The target is a SnoaL-like domain-containing protein from Alphaproteobacteria.

Target sequence: MTMKIAQAVFALILMGTGTALADTKVLDRHGVTIKAGDLEGVMADYAPDAVVVTPPGAMSPTGVFAGKDVRKLFAILTNKENNPAVRTMETRYVKVNADTTIMHWVQHKGTPKQVSGHDVFVIRGGKILFQTVSIDPPKK

Starting nanobody, numbered sequentially along the chain: EVQLVESGGGLVQAGGSLRLSCVASGIIIFLHIMAWYRQPPGNERDWVATIQFDFTRYADSVKGRFTVSRDNAKNTLYLQMNSLEPEDTATYYCWDEDSDIWGQGTLVTVSS

The two are predicted to dock like this:
């Protein structure tokens, strides 16, 4: 009659720790390759049909980068002259379901220039299928 | 090579308006912290406004009269100056904080 033991074992089996580790490796590699200016390394983690959505009007009128446009976006973002703040970026991850992970980021942490945001990633089979980029409002 | 080129300065009557432009090359201004400074005749350079992503900050002396903005497609920073006063007379400079590069400046003269 020890139903609590059976429930605990059942819950552990359902958590799927290997999936969380794989998604973390993809996002850690993404951070390393983008800071290194390694366009080919960044692109290796994206599915051929991936879509990235950024703030409209920032990098393109709609902010939507699909297909070959994903490479164009990361060609800009991996150029050290275009994206100097990325070297200051610190991240943490929150897995919200099997495929979806939120990456919280901060740039210029601990300085008056500090800014933060979050990206939502959909990852399947070790490849990024979908990403959004959001920039947090500054705190007063 | 990073270059910043200001334009739009000139002579204007008190109460008038001007829009300054700063065309950037060698950087993507959306990804940089950009600022306007001004140097009144015989004085030090004073901070006017800063833009980081979509967030803006202003010196108290210009709040409500000046607006910093940018056109990302043209890679151009703007300073809209309204309700100009003789005390706004200065050479206006744009500055890229991340590369520490200044433009050559554009002169604004506000007459009584």
């Amino acid at each position: 009659m020890t139903m609590k033991i059976a429930q605990a074992v059942f819950a552990l089996i359902l958590m799927g720790t290997g999936t969380a580790l794989a998604d973390t490796k993809v996002l850690d590699r993404h951070g390393v390759t983008i800071k290194a200016g390694d366009l080919e390394g960044v692109m290796a983690d994206y599915a051929p049909d991936a879509v990235v959505v950024t703030p409209p009007g920032a990098m393109s009128p709609t902010g939507v980068f699909a297909g070959k446009d994903v490479r164009k976006l990361f060609a800009i973002l991996t150029n050290k002259e275009n994206n100097p703040a990325v070297r200051t970026m610190e991240t943490r991850y929150v897995k919200v379901n099997a495929d979806t992970t939120i990456m919280h980021w901060v740039q210029h942490k601990g300085t008056p220039k500090q800014v933060s945001g979050h990206d939502v990633f959909v990852i399947r089979g070790g490849k990024i299928l979908f990403q959004t980029v959001s920039i947090d409002p500054p705190k007063k | 090579e990073v270059q910043l080129v200001e334009s739009g300065g000139g002579l204007v009557q008190a109460g008038g308006s001007l829009r300054l432009s700063c065309v950037a090359s060698g950087i993507i201004i959306f990804l940089h912290i950009m600022a306007w400074y001004r140097q009144p005749p015989g004085n030090e350079r004073d901070w006017v406004a800063t833009i980081q992503f979509d967030f803006t900050r202003y010196a108290d002396s210009v709040k409500g009269r000046f607006t910093v903005s940018r056109d990302n497609a043209k890679n151009t920073l703007y300073l809209q100056m309204n309700s100009l006063e003789p005390e706004d007379t200065a050479t206006y400079y744009c500055w890229d904080e991340d590369s520490d590069i200044w433009g050559q400046g554009t002169l604004v003269t506000v007459s009584s």

Every structure here was predicted, and every verdict on binding was computed from those models rather than measured.

The first mutant combined I33E in CDR1 with F55I in CDR2. Next to the starting design, our initial baseline, it was predicted to bind far worse. The nanobody's Ile33 had rested against target Lys113, and its Phe55 against target Ile135, Pro137 and Pro138. A glutamate near a lysine might sound attractive, but the mutant could not be placed reliably on the target, and neither mutation could be blamed alone.

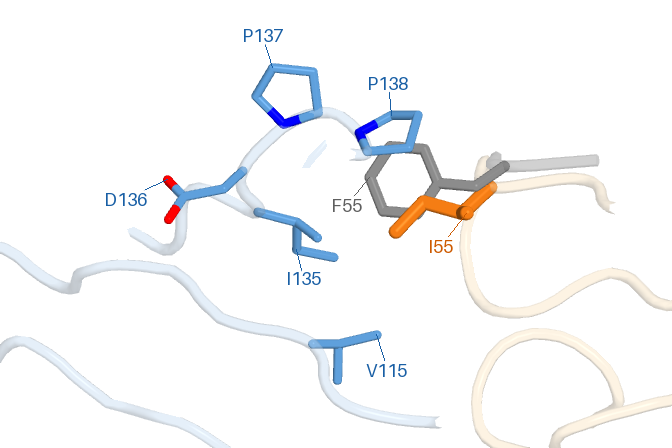
F55I near target Ile135, Pro137 and Pro138, with the old side chain in gray, the new one in orange and target residues in blue. Each close-up shows one of several predicted models, with close polar atoms joined by dashes; the description keeps to bonds found in a majority of the models.

Given F53V in CDR2 and D98N in CDR3, the next mutant was expected to fall far short of the baseline. Phe53 had covered target Val115 and Ile135, while Asp98 had leaned on target Pro84. No convincing complex emerged. Valine may have been too short to reach that hydrophobic patch, though the lost charge at position 98 could also have mattered.

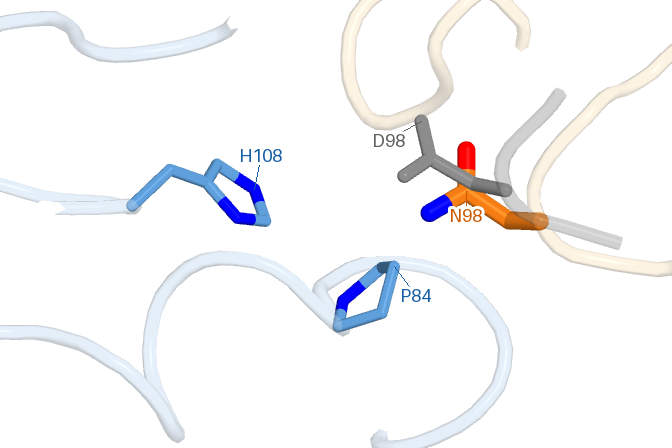
D98N beside target Pro84 and His108.

With S99L alone, in CDR3, predicted binding stayed about where it was. Serine had made no consistent contact, and leucine only grazed target Glu81. Elsewhere, the nanobody gained packing against target Lys113 but lost some against Met59 and Asn83. The baseline was unchanged.

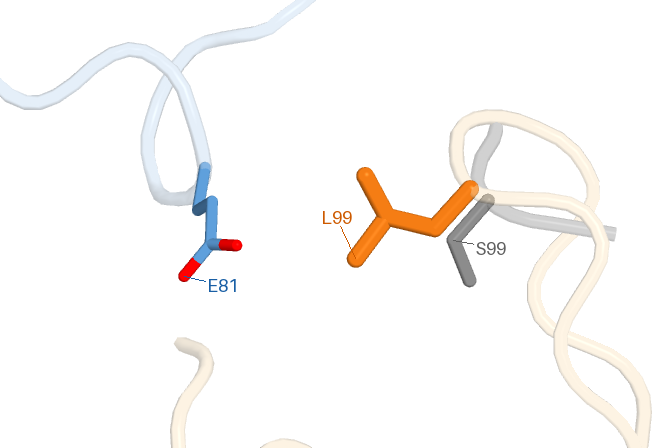
S99L beside target Glu81.

The complex bearing M34L in CDR1 and Q52R in CDR2 was predicted to be looser than the baseline's. Position 34 had no lasting contact either way. Arg52 kept glutamine's hydrogen bond to the backbone of target Lys113, but lay against that lysine instead of target Val115. Bringing positive charges together may have hurt, as might changing the nanobody's interior at position 34.

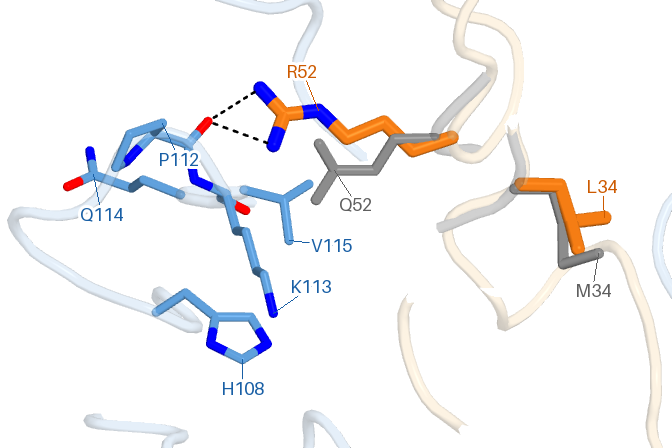
Q52R and M34L, with target His108, Lys113 and Val115.

A mutant with F30I and I33W, both in CDR1, bound far less tightly than the baseline in the prediction. Phe30 had touched target Ala58 and Ile135, and Ile33 had met target Lys113. Shrinking the former could have left a gap and enlarging the latter could have caused crowding, but there was no dependable structure to check.

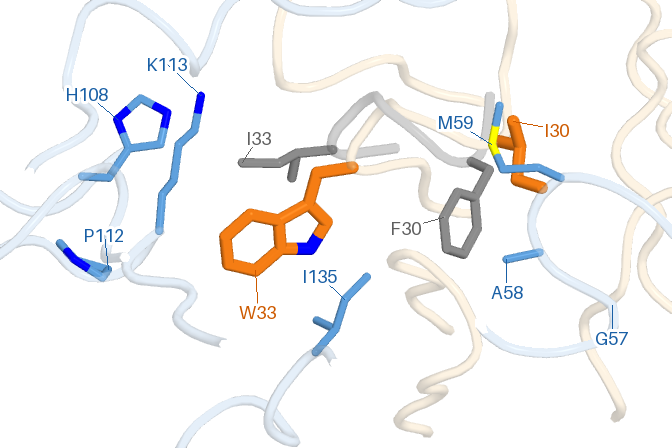
F30I and I33W, with target Ala58, Lys113 and Ile135.

Next to the baseline, the mutant carrying G26F in CDR1 and F53I was predicted to bind worse. Position 26 only brushed target Glu81 and Asn82, before and after. Ile53 still reached target Ile135 but no longer Val115, and the nanobody's Phe55 lost its own contact with Ile135. That suggested a broad ring fitted this patch better than a branched side chain, although the two mutations were not separated.

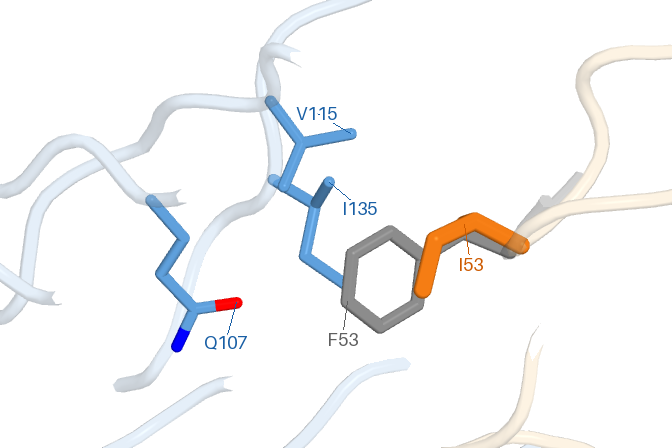
F53I beside target Gln107, Val115 and Ile135.

Given I33H by itself, the nanobody was expected to fall far below the baseline. Isoleucine's contact with target Lys113 gave way to a model with no settled binding position. Lysine has a long hydrocarbon stem beneath its charge, which probably suits a compact, greasy neighbor better than a polar or bulky one.

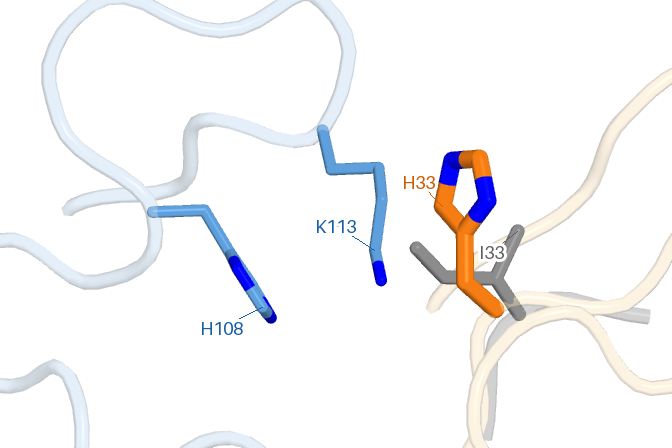
I33H beside target His108 and Lys113.

Making I33N together with E97Q, in CDR3, sent predicted binding sharply down. Both original residues had held target Lys113, Ile33 by packing and Glu97 through a salt bridge. The mutant had no trustworthy placement. Losing a hydrophobic partner and a negative charge at once plausibly left little to hold that lysine.

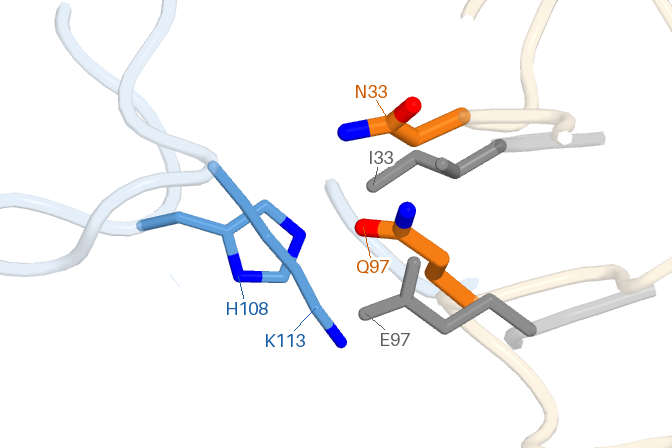
E97Q and I33N, with target His108 and Lys113.

The complex bearing F53Y was predicted to be tighter than the baseline's. Tyrosine kept phenylalanine's contacts with target Val115 and Ile135 and added a hydrogen bond to target Gln107, while the nanobody's Phe55 also reached Val115. The likely advantage was a hydroxyl that found a polar partner without giving up the ring's packing. This mutant became the baseline.

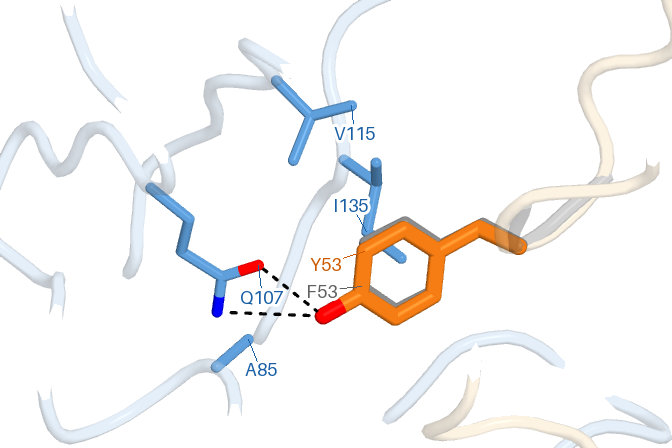
F53Y among target Ala85, Gln107, Val115 and Ile135.

With L31V and H32F, both in CDR1, the modelled complex held together far less tightly than the new baseline. Leu31 had nestled among target Met59, Leu77, Asn82 and Asn83. His32 had hydrogen-bonded to the backbone of target Glu81 and touched Pro84. Valine has less reach and phenylalanine's ring cannot make that bond, so either could have contributed, but the model was too uncertain to tell.

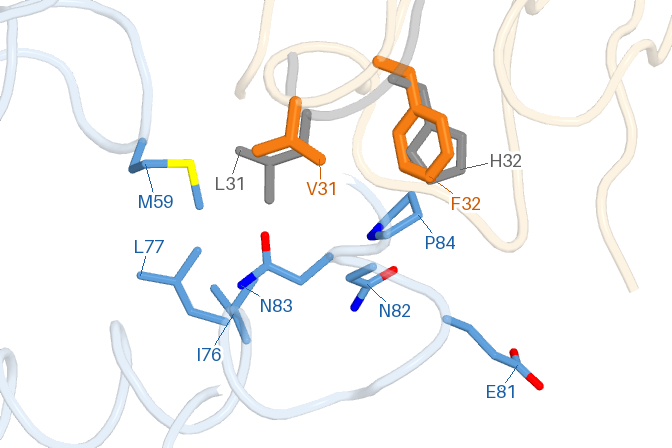
L31V and H32F, with target Met59, Leu77, Glu81, Asn82 and Pro84.

Compared with the baseline, the Y53E mutant was predicted to bind far worse. Tyr53 had bonded to target Gln107 while covering Val115 and Ile135, and with glutamate no reliable arrangement was found. Glutamate can accept hydrogen bonds, but replacing a ring with a charge was probably costly beside two hydrophobic residues.

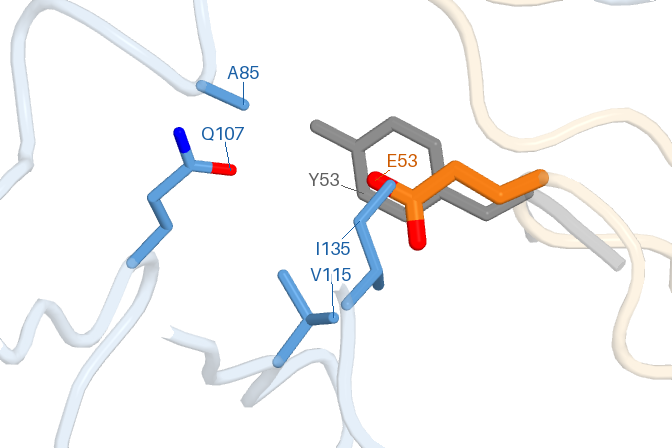
Y53E beside target Gln107, Val115 and Ile135.

Given I28F in CDR1 and D54F in CDR2, the next mutant was expected to surpass the baseline. Ile28 had touched target Met59 and Asn82; Phe28 kept Met59, reached Ile76 and made a backbone hydrogen bond to Asn82. Asp54 had lacked a regular partner, whereas Phe54 settled against target Pro55 and Ala58. Both rings added hydrophobic contact, so either or both may have helped. The pair joined F53Y in the baseline.

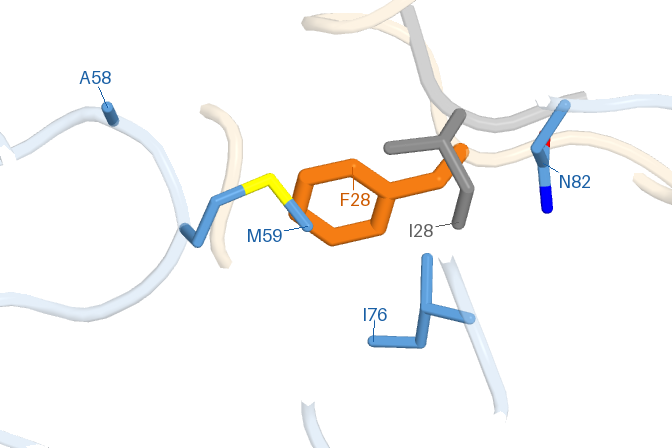
I28F beside target Met59, Ile76 and Asn82.

When L31I and F55W were made together, predicted binding went down. Ile31 retained leucine's contacts with target Met59 and Asn82 but lost Leu77. Trp55 lay along the same target stretch as phenylalanine, from Ile135 to Pro138, so its extra bulk found no new partner. The contacts did not settle which mutation was responsible.

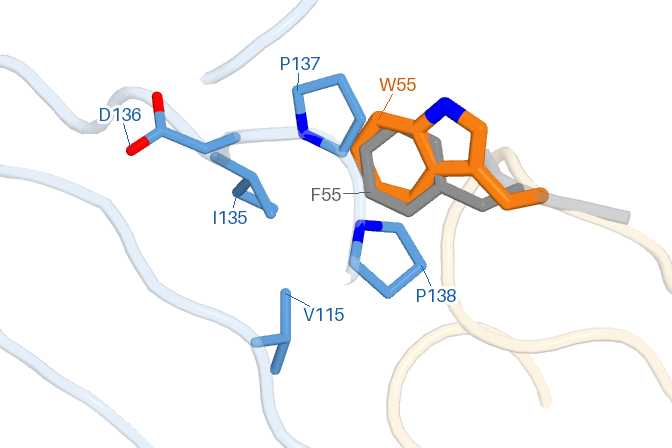
F55W along target Ile135, Asp136, Pro137 and Pro138.

The complex bearing F55W and S99L was predicted to be about as tight as the baseline's. Tryptophan again matched phenylalanine's contacts, and position 99 had no consistent partner as serine or leucine. The larger ring seemed tolerable here, without an evident benefit, and the baseline stood.

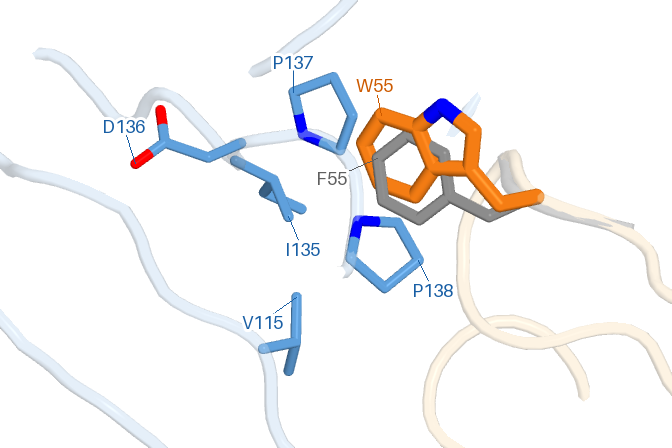
F55W with target Val115 and the stretch from Ile135 to Pro138.

With L31I and S99L paired, the modelled complex was tighter than the baseline. Ile31 again kept target Met59 and Asn82 while losing Leu77. Leu99 skimmed target Glu81 and Pro84, and the nanobody's framework residue Val2 came to rest on Glu81. These small shifts did not readily explain the gain. Since S99L had been neutral alone and L31I had appeared in a poorer mutant, their effects may have depended on the surrounding residues. Both were carried forward.

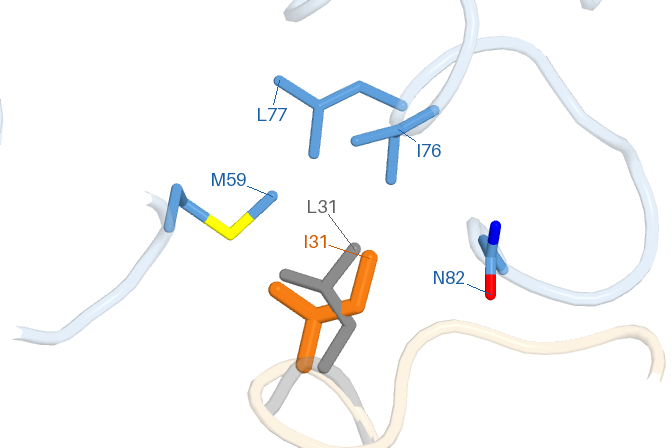
L31I among target Met59, Ile76, Leu77 and Asn82.

Next to that baseline, a mutant with I27T and F28Y in CDR1 was predicted to bind far worse. Ile27 had grazed target Glu81 and Asn82, and threonine grazed only Asn82. Tyr28 kept target Ile76 but lost Met59 and the backbone bond to Asn82. Nearby, the nanobody's His32 moved its bond from the backbone of target Glu81 to that of Asn82, and its Val2 and Ile31 lost contacts while its Asn72 and Leu99 gained some. The added polarity may have shifted the whole loop, though neither mutation was tested alone.

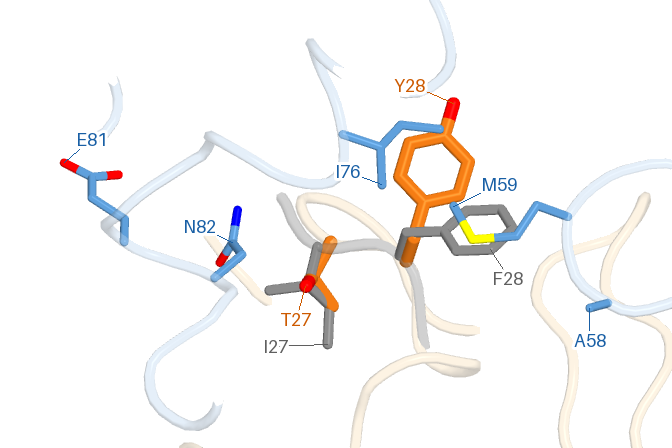
F28Y and I27T, with target Met59, Ile76, Glu81 and Asn82.

The best design overall carried I28F, L31I, F53Y, D54F and S99L. It was predicted to bind far better than the starting nanobody, with a confidently modelled interface.

Final sequence: EVQLVESGGGLVQAGGSLRLSCVASGIFIFIHIMAWYRQPPGNERDWVATIQYFFTRYADSVKGRFTVSRDNAKNTLYLQMNSLEPEDTATYYCWDEDLDIWGQGTLVTVSS

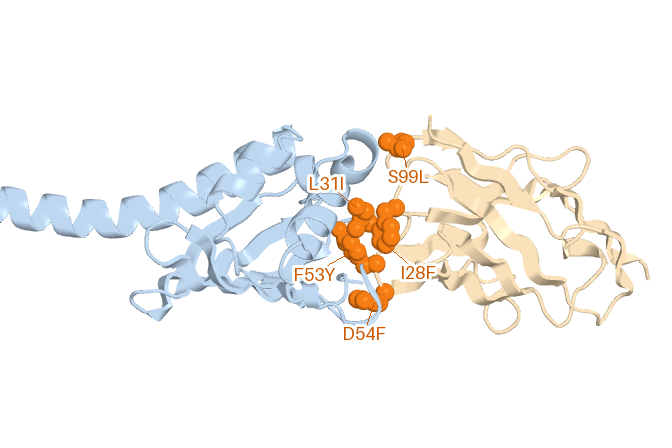
The whole final complex, with the target in pale blue, the nanobody in pale orange and the side chains that differ from the start as orange spheres.

For this target, the predictions favor a row of aromatic residues in CDR2. Tyr53 covers target Val115 and Ile135 while bonding to Gln107, Phe54 meets target Pro55 and Ala58, and Phe55 follows the target from Ile135 to Pro138. In CDR1, they favor hydrophobic side chains at positions 28, 30 and 31, facing target Ala58, Met59 and Ile76, with His32 supplying hydrogen bonds to target Glu81 and Asn82. Target Lys113 appears best served by three nanobody residues together: Ile33 for packing, Glu97 for its charge and Gln52 for its backbone.

The predictions argue against polar or bulky replacements at position 33, and against giving up the ring at 53. More tentatively, because these mutations came in pairs, they discourage arginine at 52, smaller side chains at 30, 31 and 55, and added polarity at 27 and 28. An extra hydroxyl seems most worthwhile where, as at position 53, it has a partner to bond with and the ring keeps its packing.